The target is an N-acetyltransferase domain-containing protein from candidate division MSBL1.

Target sequence: MANFDPSYVNEIIEIEEEVFQDPWPGSLLRRIGKRNPKGFKVAISENRILGYAVGRVETKNGTSLGHLMDLAVDMEYRRRGVGSALLKEIGDYFEKKEAEGAWLEMRKGHQKARKFYQQNGYEKFDVKEGYYSDGTNAVIMSKELDI

Starting nanobody binder, numbered sequentially along its chain: DVQLVESGGGLVQAGGSLRVSCAASGRIPDSGNTGWFRQAPGKEREFVAAIDRLDGSTYYADSVKGRFTISRDSAKNTVYLQMNSLKPEDTAVYYCAASIFYSEDFEDLDDEDFYWGQGTQVTVSS

A model of the two together, with the target as the first chain:
Amino acid sequence: MANFDPSYVNEIIEIEEEVFQDPWPGSLLRRIGKRNPKGFKVAISENRILGYAVGRVETKNGTSLGHLMDLAVDMEYRRRGVGSALLKEIGDYFEKKEAEGAWLEMRKGHQKARKFYQQNGYEKFDVKEGYYSDGTNAVIMSKELDI
Amino acid sequence: DVQLVESGGGLVQAGGSLRVSCAASGRIPDSGNTGWFRQAPGKEREFVAAIDRLDGSTYYADSVKGRFTISRDSAKNTVYLQMNSLKPEDTAVYYCAASIFYSEDFEDLDDEDFYWGQGTQVTVSS
Repeated sequence: MANFDPSYVNEIIEIEEEVFQDPWPGSLLRRIGKRNPKGFKVAISENRILGYAVGRVETKNGTSLGHLMDLAVDMEYRRRGVGSALLKEIGDYFEKKEAEGAWLEMRKGHQKARKFYQQNGYEKFDVKEGYYSDGTNAVIMSKELDI
Repeated sequence: DVQLVESGGGLVQAGGSLRVSCAASGRIPDSGNTGWFRQAPGKEREFVAAIDRLDGSTYYADSVKGRFTISRDSAKNTVYLQMNSLKPEDTAVYYCAASIFYSEDFEDLDDEDFYWGQGTQVTVSS
């Protein structure tokens, strides 16, 4: 595991475009990596990027929560524990920053992703109607952290 | 790439109304704020209004409360600023801004934490 480095960015963009129907643009990934490198965890093996997770500790009403903003695994390396390892790494980062919990948003109906997060200790917390530009609802999932 | 395109600026008499809009192309992070700053000649850029992309909460500078209304159409990925009861001191270039991170103090984020529009001129004549 490593933090973001500009040398990784082209492979990260390729994975993002491969994994998502509506990917973050490369310019956004570069900005996030520059502005938040310690919250941008990268899984590397044999000089190859296997996946990444982007998270940031955010404070709202005096409560600090880790926000998991993006998580992707190269399709060739799925079902080998890379995703769970990335979740653990970003969760450890949130705990180090003294976040009380972690949360994420995802498209309603994405059953494989929902099951993956549930298996890693996340639970459905809320639904935001019409959240995405195509009218799809967002499921908000959350997890308490051991701090 | 992400682009923010403003429209709806122009010249209006004091007491009049304008509606400016900001359409985003490309994907930005799902959470955060989109809103408006303005800059008059010789003055610092100042916060006007913002709307939370996740929960729809709205925030206004004191100078515009009760006169301006911000809203969002998520289907069109567009944010609107309805400006009523316009005063000559509202004359400025209005910039759309969309944050890449969430912050409770939206106006305290660094410029690098936003995508910015090119601005639209609003001129209020007396």

All structures and binding outcomes here are computed predictions, and none has been measured in an experiment.

## Candidate 1: R27Y+R53Y+D55S

R27Y+R53Y+D55S is predicted to make the nanobody a far looser binder than the starting design, which remains the current lead. Originally, binder Arg27 in CDR1 hydrogen-bonds to the backbone of target Asp22 and rests against Trp24. In CDR2, binder Asp55 forms a salt bridge with target Lys60, while binder Arg53 only grazes target Tyr131. The mutant cannot be placed reliably on the target, and no single mutation can be blamed.

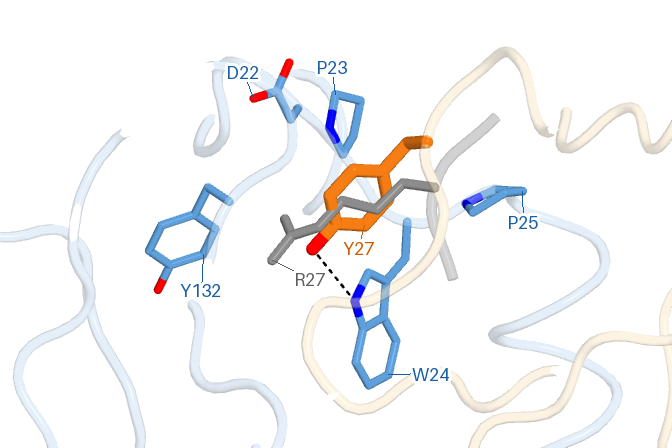
R27Y near target Asp22 and Trp24, with the old side chain gray, the new one orange and target residues blue. These views use one predicted model apiece and draw its polar contacts as dashes; a bond that most other predictions lack is treated as absent in the text.

## Candidate 2: F101G

According to the structural model, F101G decreases binding to the target. Binder Phe101 in CDR3 lies against target Ile32, Arg35, Asn36, Arg56 and Met69, whereas glycine only brushes Arg56 and Glu58. Removing the ring probably leaves nonpolar surface uncovered and makes the loop more flexible.

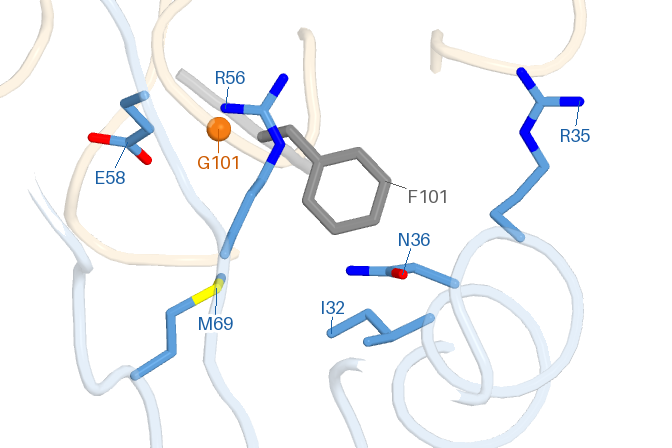
F101G with target Ile32, Arg35, Asn36, Arg56 and Met69.

## Candidate 3: F101Y+Y102N+D113F

In a word, the prediction for F101Y+Y102N+D113F is worse. Of the old ring's target partners, Tyr101 keeps only Arg56 and Met69. Binder Asn102 lacks tyrosine's packing against target Glu58 and Lys60, and binder Phe113 gives up a salt bridge to target Arg35. The whole binder also shifts, so these effects are hard to separate.

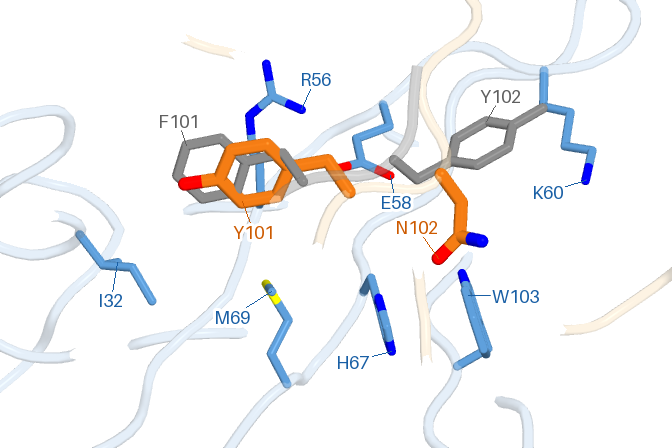
F101Y+Y102N with target Arg56, Glu58, Lys60 and Met69.

## Candidate 4: D30N+D55I+F114S

With D30N+D55I+F114S, computed binding comes out about equal to the current lead's. Binder Asp30 sits near another negative charge, target Glu105, and asparagine replaces that repulsion with a hydrogen bond. Binder Ile55, however, loses the salt bridge to target Lys60, so gain and loss may cancel. Binder position 114 bonds to target Arg31 through its backbone, which serine still does.

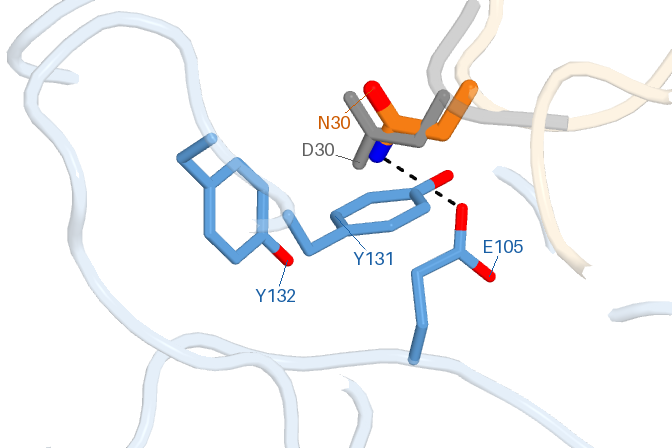
D30N beside target Glu105, Tyr131 and Tyr132.

## Candidate 5: Y115I

The Y115I variant's predicted affinity is maintained. Binder Tyr115 leans on target Leu28 and Arg31 and hydrogen-bonds to that leucine's backbone. Isoleucine hardly reaches either residue, but new packing by binder Val2 and Ile100 may compensate. The current lead keeps tyrosine.

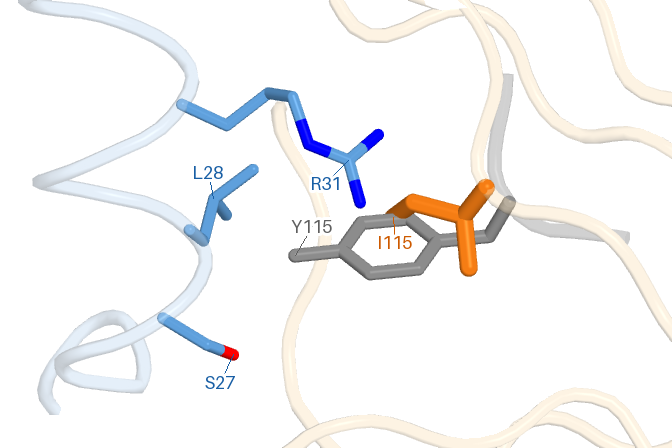
Y115I beside target Ser27, Leu28 and Arg31.

## Candidate 6: D30P

D30P is expected to make the nanobody a looser binder. Proline removes the repulsion with target Glu105, but it has no amide hydrogen to donate, and the backbone bond to target Tyr131 disappears. Neighboring binder Pro29 also comes off target Trp24. Since asparagine is tolerated here in candidate 4, the likely trouble is proline's backbone rather than the lost charge.

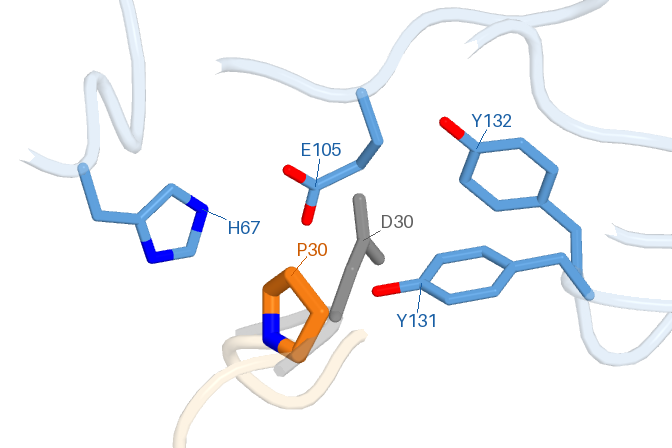
D30P with target His67, Glu105, Tyr131 and Tyr132.

## Candidate 7: I28L+D105N+D108L

In the model, I28L+D105N+D108L leaves binding essentially unaffected, and the starting design stays the current lead. Binder residue 28 only skims target Trp24 and Leu28 in either form, and binder positions 105 and 108 make no lasting contact. Elsewhere, binder Leu54 gains packing against target Ile140 while binder Pro29 loses some of its own.

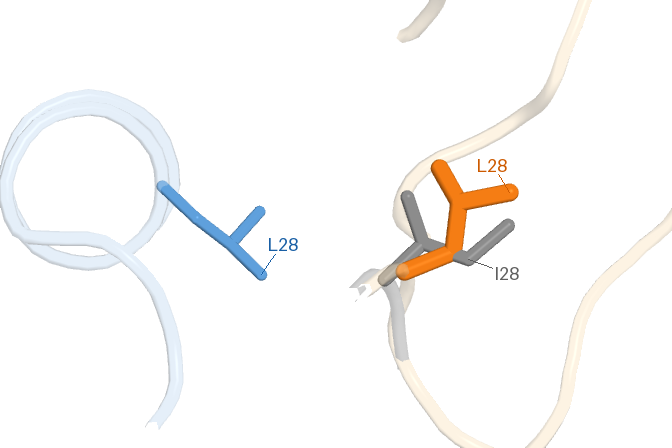
Binder mutation I28L beside target Leu28.

## Candidate 8: S31N+S57D+D105N

The one-word forecast for S31N+S57D+D105N is better, and all three mutations enter the current lead. Binder Ser31 hydrogen-bonds to target His67 and Tyr131; the longer asparagine instead bonds to target Glu58 and settles against His67 and Trp103. Binder Asp57 adds a salt bridge to target Lys60 where serine had no stable contact, and binder Asp55 gains one to target Lys128. Binder Asn105 has no steady partner, so the first two mutations are the likelier contributors, though neither is tested alone.

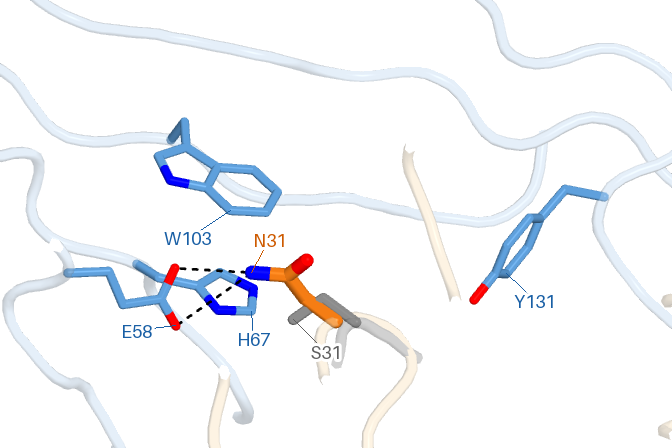
S31N with target Glu58, His67, Trp103 and Tyr131.

## Candidate 9: D110E

With D110E, modelled binding comes out about level with the current lead, which keeps aspartate. Either acid forms a salt bridge with target Arg35, suggesting that this flexible arginine accommodates both side-chain lengths.

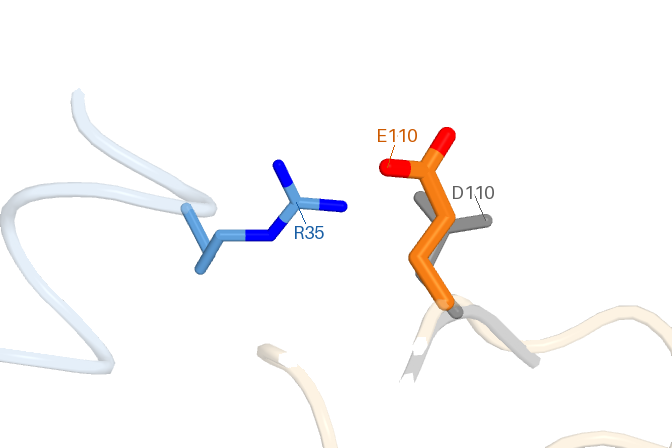
D110E beside target Arg35.

## Candidate 10: D57S+F114H+Y115D

The D57S+F114H+Y115D variant's predicted affinity falls sharply. Binder Ser57 gives up the bridge to target Lys60, and binder His114 keeps the backbone bond to target Arg31. Binder Asp115 trades aromatic packing for a salt bridge with that arginine, while binder Asn31 loses its bond to target Glu58. One new charge pair apparently cannot repay these combined losses.

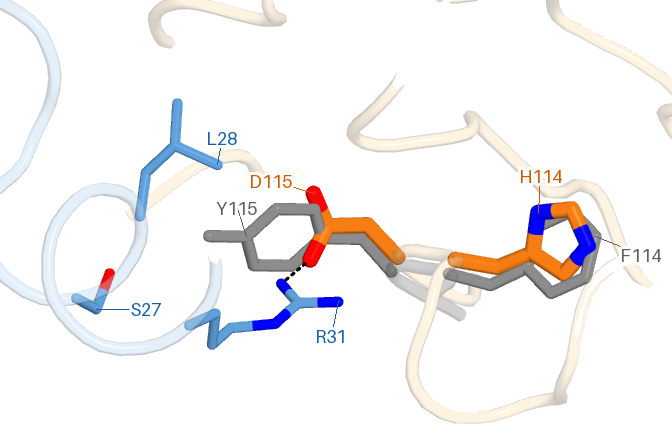
F114H+Y115D with target Ser27, Leu28 and Arg31.

## Candidate 11: D52I+E112D+F114Y

D52I+E112D+F114Y is predicted to make a tighter binder, which becomes the current lead. The contacts do not readily explain why. Binder Ile52 loses a salt bridge to target Lys60, and binder Asp112 loses those to target Lys34 and Arg35, though it still touches the arginine. Binder Tyr114 retains the backbone bond to target Arg31. New packing of binder Leu54 against target Lys128 may help.

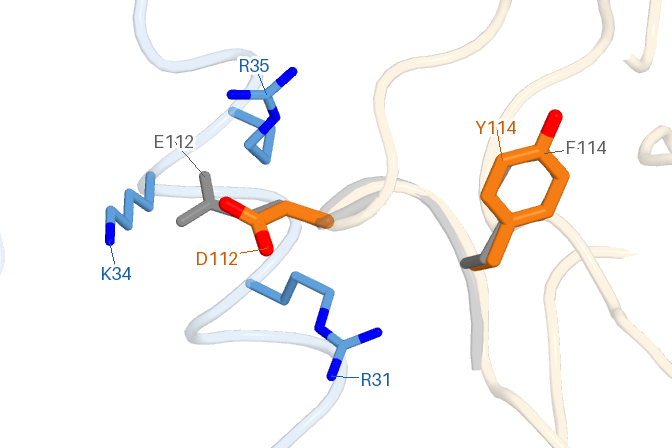
E112D+F114Y with target Arg31, Lys34 and Arg35.

## Candidate 12: D55L+Y102R+D113E

According to the model, D55L+Y102R+D113E greatly decreases binding. In the current lead, binder Asp55 and Asp113 pair with target Lys60 and Arg35 respectively, and binder Tyr102 lies along target Glu58 and Lys60. No dependable bound structure emerges for the mutant. Removing an acid and adding a positive charge near the same lysine is one plausible cause.

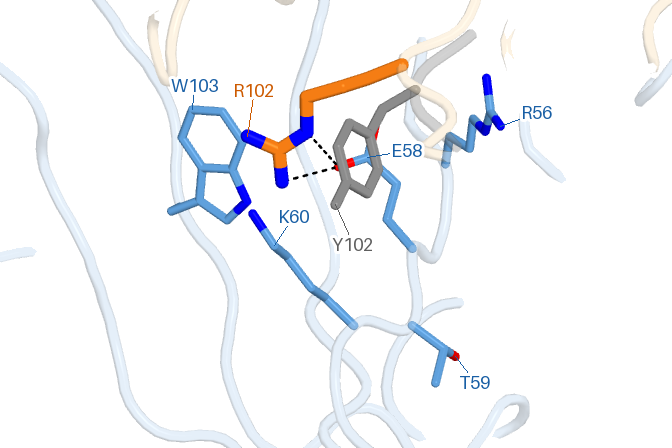
Y102R with target Arg56, Glu58 and Lys60.

## Candidate 13: Y102D

Put briefly, the prediction for Y102D is far worse. Aspartate preserves the backbone hydrogen bond to target Arg56 but loses the ring's packing against Glu58 and Lys60. Binder Asn31 also loses its bond to target Glu58. This single mutation suggests that the broad aromatic surface matters, and that an acid may be unwelcome so near that glutamate.

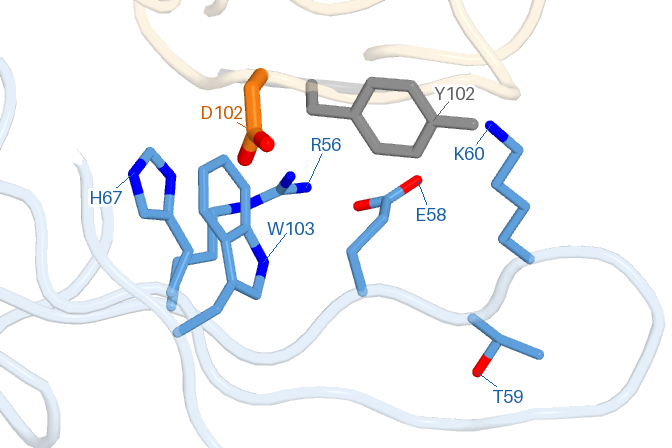
Y102D with target Arg56, Glu58, Lys60 and His67.

## Candidate 14: P29D

With P29D, computed binding comes out much weaker than for the current lead. Binder Pro29 nestles against target Trp24, Leu28 and Met69. Aspartate gains a hydrogen bond to the tryptophan but loses the methionine. Stripping water from a charge in this nonpolar patch is probably costly, and proline's rigidity may be missed too.

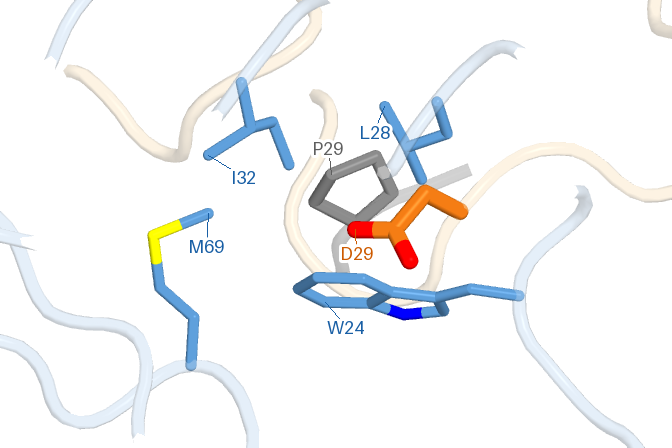
P29D with target Trp24, Leu28, Ile32 and Met69.

## Candidate 15: L54G+F101L+Y115D

The L54G+F101L+Y115D variant's expected affinity drops steeply. Three packing residues change together: binder Leu54 covers target Trp103, Lys128 and Tyr131, binder Phe101 covers the patch around target Arg56, and binder Tyr115 meets target Arg31. The mutant has no trustworthy placement, so lost packing is a reasonable but unconfirmed explanation.

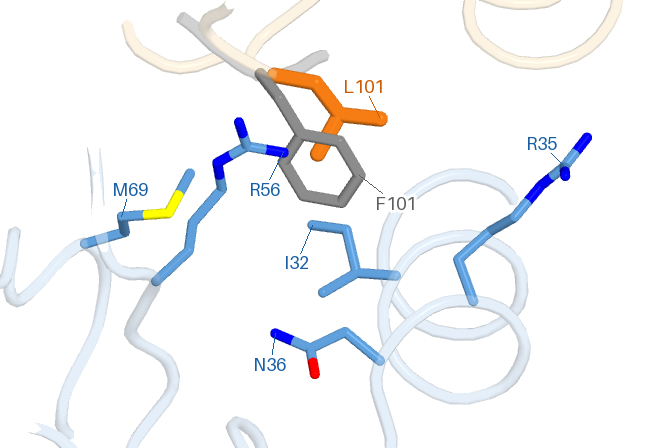
F101L with target Ile32, Arg35, Asn36, Arg56 and Met69.

## Candidate 16: I28L

I28L is predicted to make the nanobody a tighter binder, and it is kept. Like isoleucine, leucine only grazes target Trp24 and Leu28, and binder Phe101 loses contact with target Met69, so the contacts do not explain the gain. Candidate 7 includes the same mutation without benefit, which suggests that its effect depends on the surrounding sequence or is masked there by its companions.

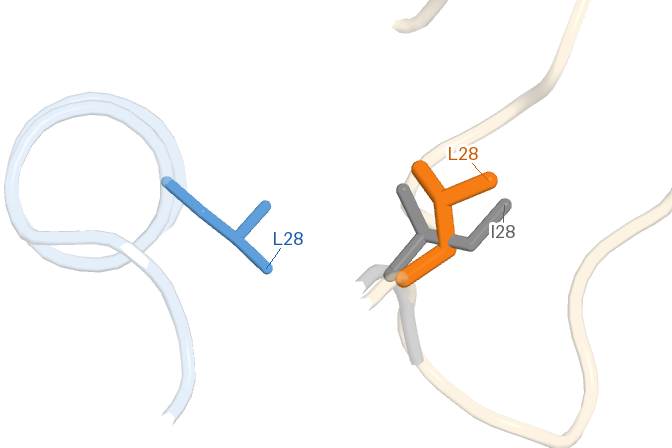
Binder mutation I28L next to target Leu28.

## What the predictions favor

The best design overall carries I28L+S31N+D52I+S57D+D105N+E112D+F114Y. It is predicted to bind far better than the starting design, with a confidently modelled interface.

Final sequence: DVQLVESGGGLVQAGGSLRVSCAASGRLPDNGNTGWFRQAPGKEREFVAAIIRLDGDTYYADSVKGRFTISRDSAKNTVYLQMNSLKPEDTAVYYCAASIFYSENFEDLDDDDYYWGQGTQVTVSS

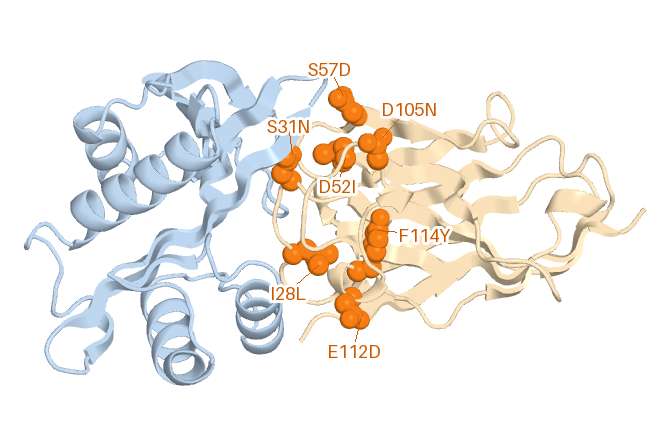
The final complex, with the target pale blue, the binder pale orange and side chains that differ from the start as orange spheres.

The predictions most clearly favor preserving the binder's packing residues: a compact, nonpolar Pro29 against target Trp24, Leu28 and Met69, an aromatic Phe101 against target Arg35, Asn36 and Arg56, and an aromatic Tyr102 along target Glu58 and Lys60. Leucine is preferred at binder position 28 in the final sequence.

With less certainty, because the evidence comes from combined mutations, they favor a hydrogen-bonding binder Asn31 facing target Glu58, a hydrophobic binder Leu54 over target Trp103 and Tyr131, and a binder acid at 57, alongside Asp55, for target Lys60. Binder acids at 110 and 113 pair with target Arg35, and either length serves at 110.

The binder changes to avoid are aspartate at 29 or 102, proline at 30 and glycine at 101. Position 115 tolerates isoleucine, but both combinations with aspartate there fare badly. On this target, a new hydrogen bond or salt bridge seems a poor trade for established packing.